Side-chain replacements in a minibinder against the Veg protein

An asparagine stood in a loop of the Veg protein from Bacillota, its polar amide close to a tyrosine, a proline and an isoleucine. With the neighbouring helices and strands, this loop formed the site covered by two helices of a 63-residue minibinder. All structures and binding effects described here were model predictions and may differ from what experiments would show.

Target sequence: MAGKEVLATIREDLEARVGQKVRLRANRGRKKILEKTGILEKTYPNIFVIRLEESRSPERRISFSYTDVLTNTVELTIEGENGIKRLGTRG

Starting binder sequence: SNKEIIKALAIMLKQMPETLKKFKKEIKKGKDSSDELKELFKDFKENYKKTKKKYKEYLKEDS

This is the structural model for those sequences.
């Protein structure tokens, strides 16, 4: 019950941002940190897809689960009208 | 809380196989199945494995 609500909150926050430019910071394991910008391209019921902004074509796509946001495995931010805002978290 | 995270991970693991089946079905149906869609499917399978591993880690710490 509680887990379903928190997942729904994260999913809904990301669904509202489809098409927007995001910055991601993700732990890829082995102490590798991925820091990239991209477009939040699409959401599915349990994952979302980011099209990475790259200087070469084709641009790659990477996916994460909503639990990756919940556990801080990936941090997503956007540049809002009034500054930088984290997605899928409180405030 | 860890209990909330554990519940969320369990729910996610229950749902992810259905999404995998849908991706596999769409790849088989598409005559334009691109390398990008196949790579996304592989990435999603890796996400499933990582999610399962994280779930086990949280259960271990909580016991």
């Amino acid at each position: 019950m509680a887990g379903k609500e928190v997942l729904a909150t994260i999913r809904e926050d990301l669904e509202a941002r489809v098409g927007q430019k995001v910055r991601l910071r993700a732990n890829r394991g082995r102490k590798k940190i991925l820091e990239k910008t991209g477009i939040l391209e699409k959401t599915y019921p349990n994952i979302f897809v980011i099209r990475l902004e790259e200087s070469r074509s084709p641009e790659r796509r990477i996916s994460f689960s909503y639990t990756d946001v919940l556990t801080n495995t990936v941090e997503l931010t956007i540049e809002g009208e009034n500054g930088i805002k984290r997605l899928g978290t409180r405030g | 809380s860890n209990k909330e995270i554990i519940k969320a991970l369990a729910i996610m693991l229950k749902q992810m196989p259905e999404t995998l089946k849908k991706f596999k079905k769409e790849i088989k149906k598409g005559k334009d199945s691109s390398d990008e869609l196949k790579e996304l499917f592989k990435d999603f399978k890796e996400n499933y494995k990582k999610t399962k591993k994280k779930y086990k880690e949280y259960l271990k710490e909580d016991s």

Each design was made from, and compared with, the best one so far, called the parent. The first combined M12R and F23Y in the binder's first helix. M12 had rested against target L7, N46, Y66 and T67, and F23 against target Y44 and I47. There was reason to expect much weaker binding. No reliable pose emerged; burying a charge at position 12 may have been costly, although the pair did not separate the two effects.

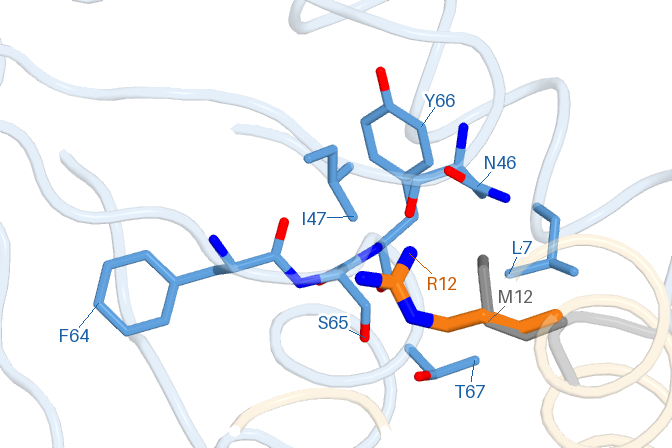
M12R laid onto the parent's pose, with the old side chain gray, the new one orange and target residues, including L7, N46, Y66 and T67, blue. Each close-up shows one of several predicted models, with close polar atoms joined by dashes; the description keeps to bonds found in a majority of the models.

I5F and M16S replaced residues that touched target L70 and N46, respectively. When they were modelled, the complex was greatly destabilized. The binder could not be placed with confidence, so its contacts offered no explanation.

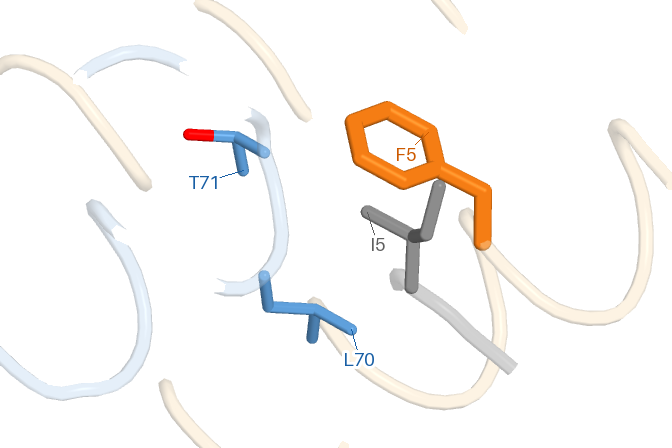
I5F beside target L70 and T71.

L40M, F44S and N47S altered the second helix, where L40 had met target V49, F44 had met target I47, and N47 had hydrogen-bonded to target S63. Predicted binding was judged worse than the parent's. The pose was uncertain, but the serines may have been too short to reach those partners.

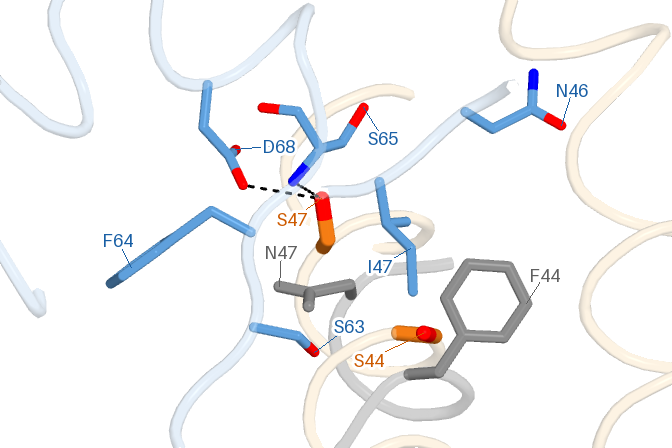
N47S and F44S near target N46, I47 and S63.

D43E lengthened a side chain hydrogen-bonded to target S63, while F44R exchanged the ring against target I47 for a positive charge. Together they were expected to weaken the complex greatly. No dependable structure resulted, though a charge would plausibly sit poorly beside isoleucine.

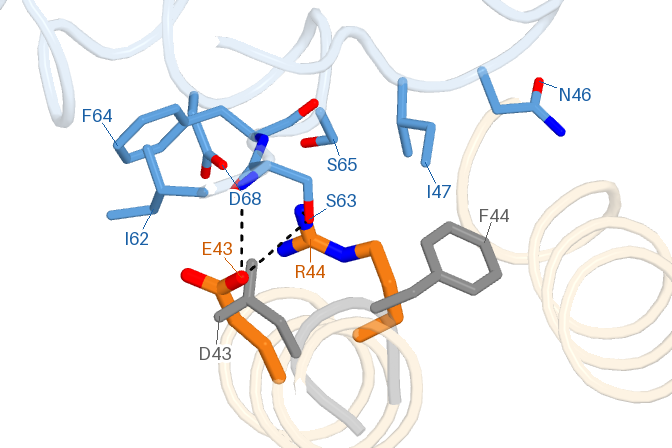
F44R and D43E near target N46, I47 and S63.

The next design carried Q15M, F23L and E36L. Q15 had grazed target N46, F23 had lain against target Y44 and I47, and E36 had formed a salt bridge with target R61. There was reason to expect weaker binding. With the pose unresolved, no single replacement could be blamed.

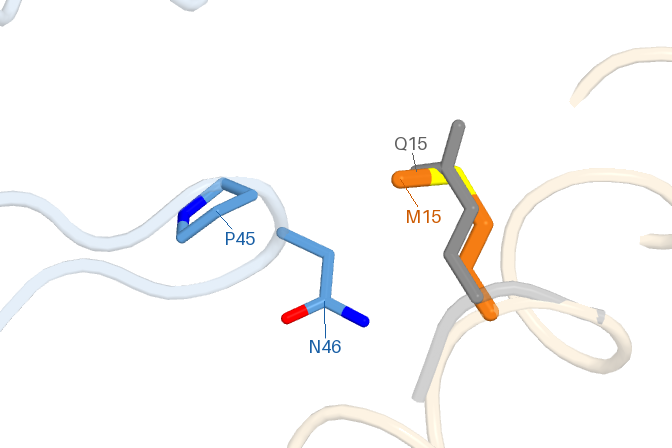
Q15M beside target P45 and N46.

T51R changed a residue that only brushed target S65 and T67. When it was modelled, the complex was strongly destabilized and had no convincing arrangement. Even this lightly engaged position may have lacked room for a long, charged side chain.

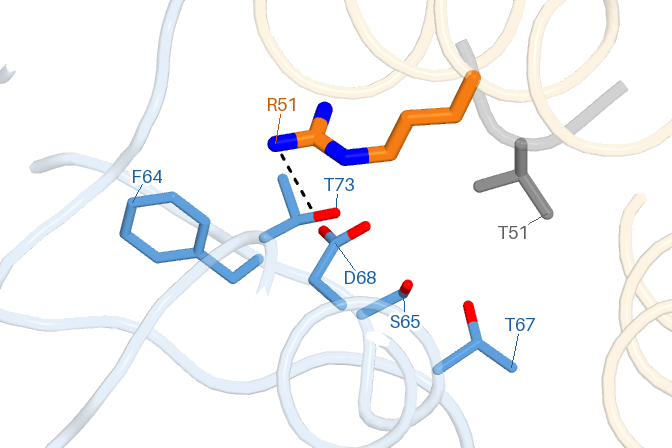
T51R near target S65, T67 and D68.

F23Y was then made alone, adding a hydroxyl to the ring that contacted target Y44 and I47. Its predicted binding was judged far better, and it became the parent. Y23 itself only skimmed target Y44 and P45. Binder E39 and D43 took over from E36 in pairing with target R61, binder L40 moved from target V49 to Y44, and binder E4 left target V6. The benefit therefore seemed to come from a resettling of the interface. The result also implicated M12R in the first design's decline.

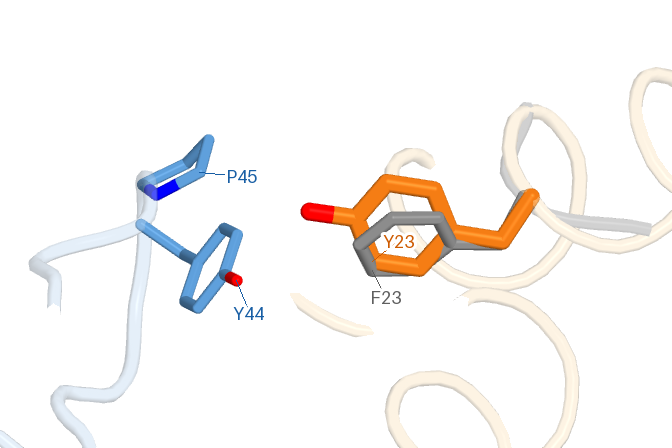
F23Y beside target Y44 and P45, with the old binder laid onto the new pose.

N47H replaced a residue that now lay against target I47 and F64 and hydrogen-bonded to target S63 and the backbone of S65. It was expected to leave the complex about as stable, and was not kept. Histidine preserved similar packing and bonded to the side chain and backbone of target S63, perhaps offsetting binder D43's lost packing there.

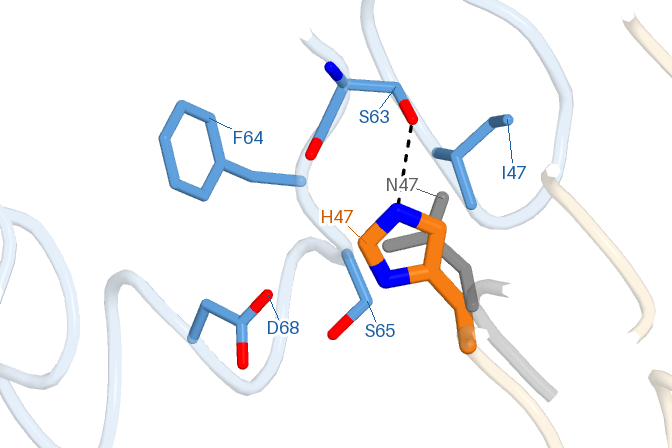
N47H among target I47, S63, F64 and S65.

I5Y put an aromatic ring where isoleucine had touched target L70. There was reason to expect much weaker binding. No trustworthy pose was found, but the result, like that of the design containing I5F, suggested that a rigid ring fitted badly here.

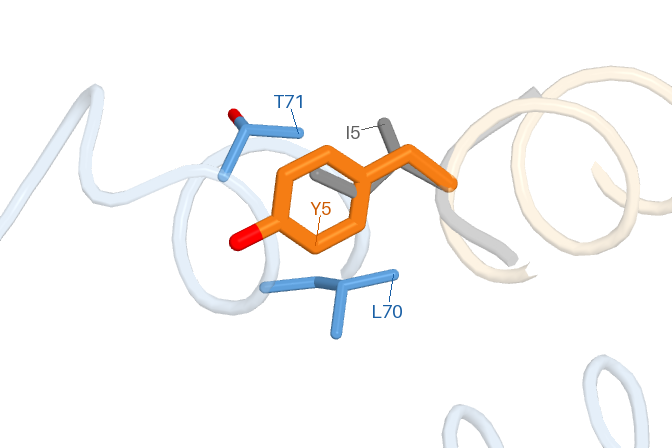
I5Y beside target L70 and T71.

T19S removed a methyl group from a residue hydrogen-bonded to target N46. The modelled complex was essentially unaffected, and the parent stayed. Serine kept the bond, suggesting that the methyl contributed little.

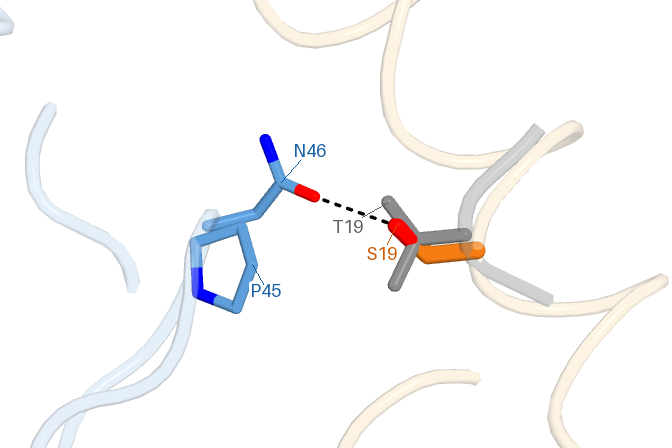
T19S beside target P45 and N46.

I5R and T19V changed the contact with target L70 and that same hydroxyl bonded to target N46. Predicted binding was judged equivalent, and neither was retained. R5 lay along target L70 and T71 and bonded to the L70 backbone, while V19 scarcely reached target N46. Flexible arginine could apparently adapt where a ring could not, although a gain at one position might have masked a loss at the other.

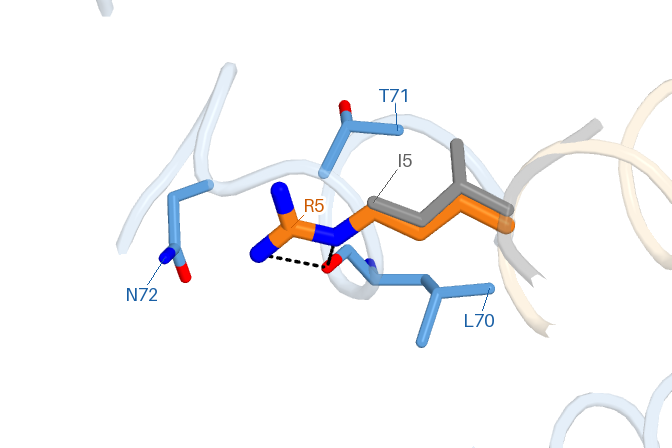
I5R near target L70, T71 and N72.

E4T, M16F and N47H came together. E4 had no lasting contact, M16 touched target N46, and N47 engaged target I47, S63, F64 and S65. The combination was expected to strengthen the complex, and it became the parent. T4 met target A2 and V6, F16 spanned target N46 and I47, and H47 repeated its earlier contacts. Binder D43 gained a hydrogen bond to target S63, while binder Q15 lost one to target N46. Since N47H alone had been neutral, the added packing at positions 4 and 16 was the likelier cause.

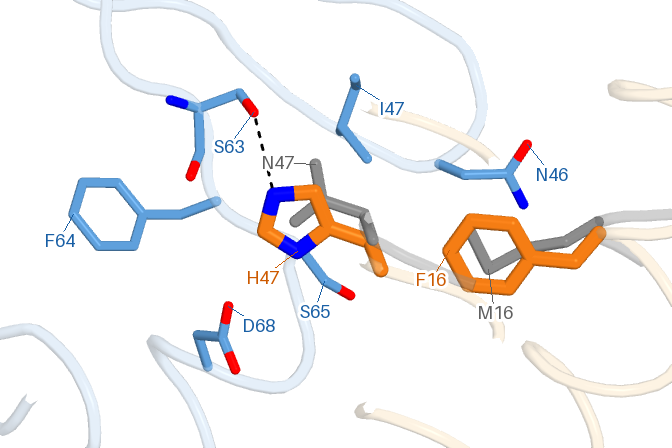
N47H and M16F near target N46, I47, S63 and F64.

M12Y, T19H and L40Y enlarged the methionine lying among target L7, N46, Y66 and T67, the threonine bonded to target N46, and the leucine against target Y44. There was reason to expect weaker binding. Each new residue hydrogen-bonded to target N46, but Y12 missed target Y66, and binder T4, I11 and F16 lost target V6, L7 and I47, respectively. The added bulk may have displaced the first helix.

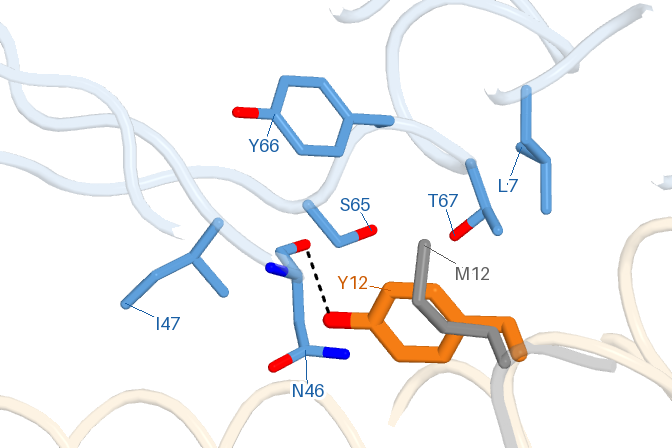
M12Y among target L7, N46, Y66 and T67.

M12D alone placed a short acid at the methionine's site between target L7, N46, Y66 and T67. When it was modelled, the complex was destabilized. D12 bonded to target N46 and touched T67 but no longer reached L7 or Y66, and binder I11 also parted from target L7. A hydrogen bond apparently could not repay the lost nonpolar packing.

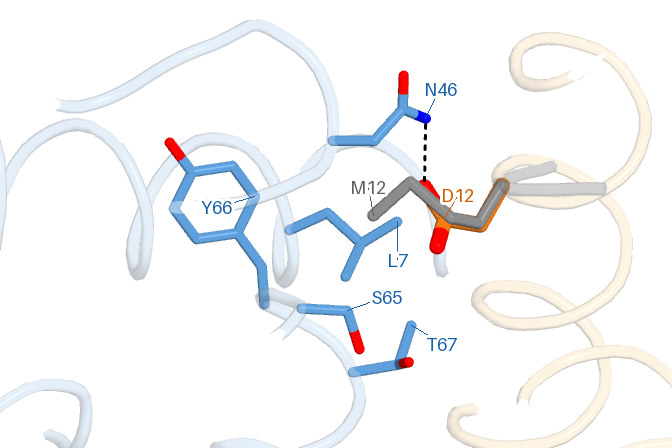
M12D among target L7, N46, Y66 and T67.

F44N was paired with S63Q at the binder's own C terminus. F44 had leaned on target Y44, N46 and I47, whereas binder S63 had no persistent partner. Predicted binding was judged better, and both were carried forward. N44 hydrogen-bonded to target N46, as binder Q15 did again, and binder E36 bonded to target Y44. Binder D43 traded its bond to target S63 for packing against target I47, and binder M12 lost target Y66. Because Q63 stayed free, the pairing of amides at position 44 probably mattered more, though it was not tested alone.

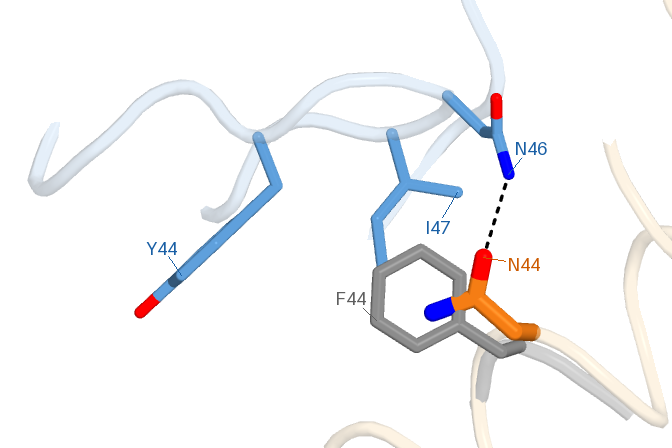
F44N beside target Y44, N46 and I47.

L9V and N44S shortened the residues that touched target T67 and bonded to target N46. They were expected to weaken the complex. V9 still reached target T67, but S44 only grazed target I47, and neither it nor binder Q15 bonded to target N46. Those losses may have outweighed packing gained elsewhere.

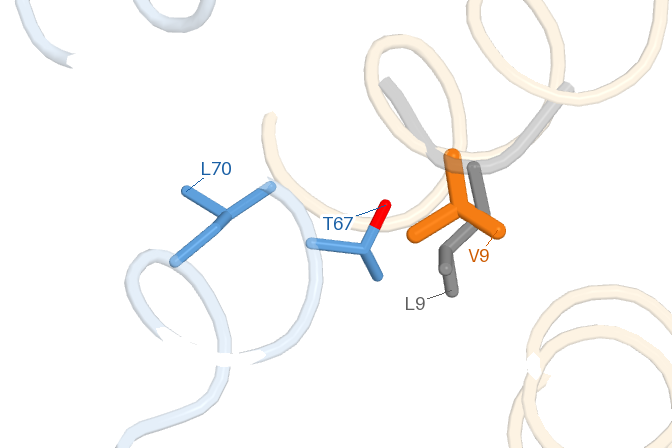
L9V beside target T67 and L70.

T4V and Q15H altered the contact with target A2 and V6 and a hydrogen bond to target N46. There was reason to expect binding neither appreciably stronger nor weaker, so the parent stood. V4 kept the same partners and H15 hardly met target N46, suggesting that neither the threonine hydroxyl nor the glutamine's bond was essential.

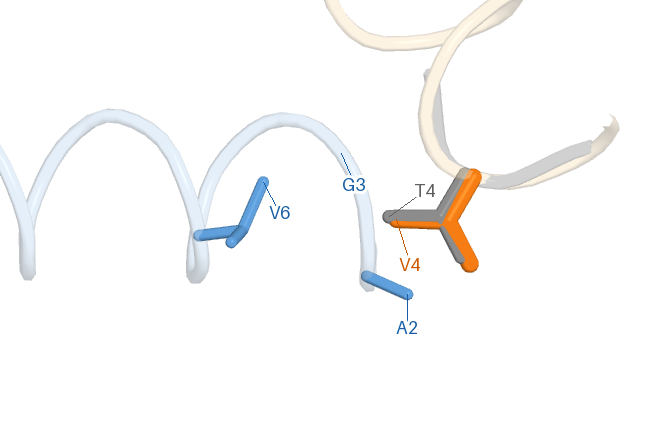
T4V near target A2, G3 and V6.

The best design overall thus carried E4T, M16F, F23Y, F44N, N47H and S63Q. Its interface was modelled with confidence, and its predicted binding was far better than that of the starting design.

Final binder sequence: SNKTIIKALAIMLKQFPETLKKYKKEIKKGKDSSDELKELFKDNKEHYKKTKKKYKEYLKEDQ

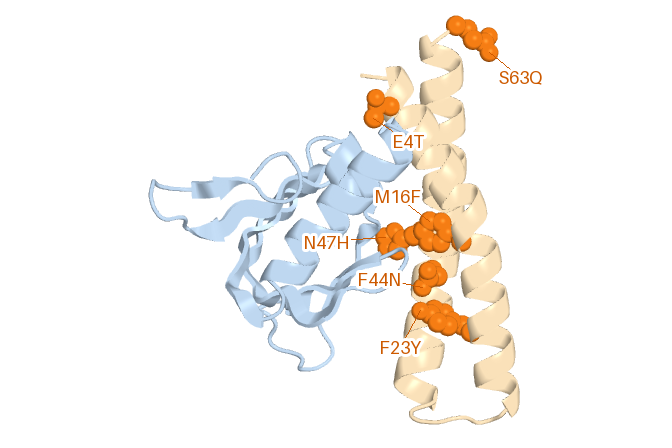
The whole final complex, with the target pale blue, the binder pale orange and the side chains that differ from the start as orange spheres.

The predictions favoured a largely nonpolar face on the first helix, with binder A8, I11 and M12 against target L7, binder L9 and I5 against target T67 and L70, and a small branched residue at position 4. Around target N46 they favoured packing from binder F16 and compact polar partners, notably N44, with more latitude at positions 15 and 19. Tyrosine at position 23 gave the clearest single gain, apparently indirectly. Along the second helix, the preferred design offered acids at 39 and 43 to target R61, leucine at 40 to target Y44, and histidine at 47 to target S63, where asparagine had served about equally. Binder K54 and Y58 met target T73 and T71. The predictions disfavoured aromatic rings at position 5, charge at 12 and arginine at 51, as well as combinations containing tyrosine at 12, or serine or arginine at 44. Extra hydrogen bonds to target N46 brought no predicted benefit when packing against target L7 was lost.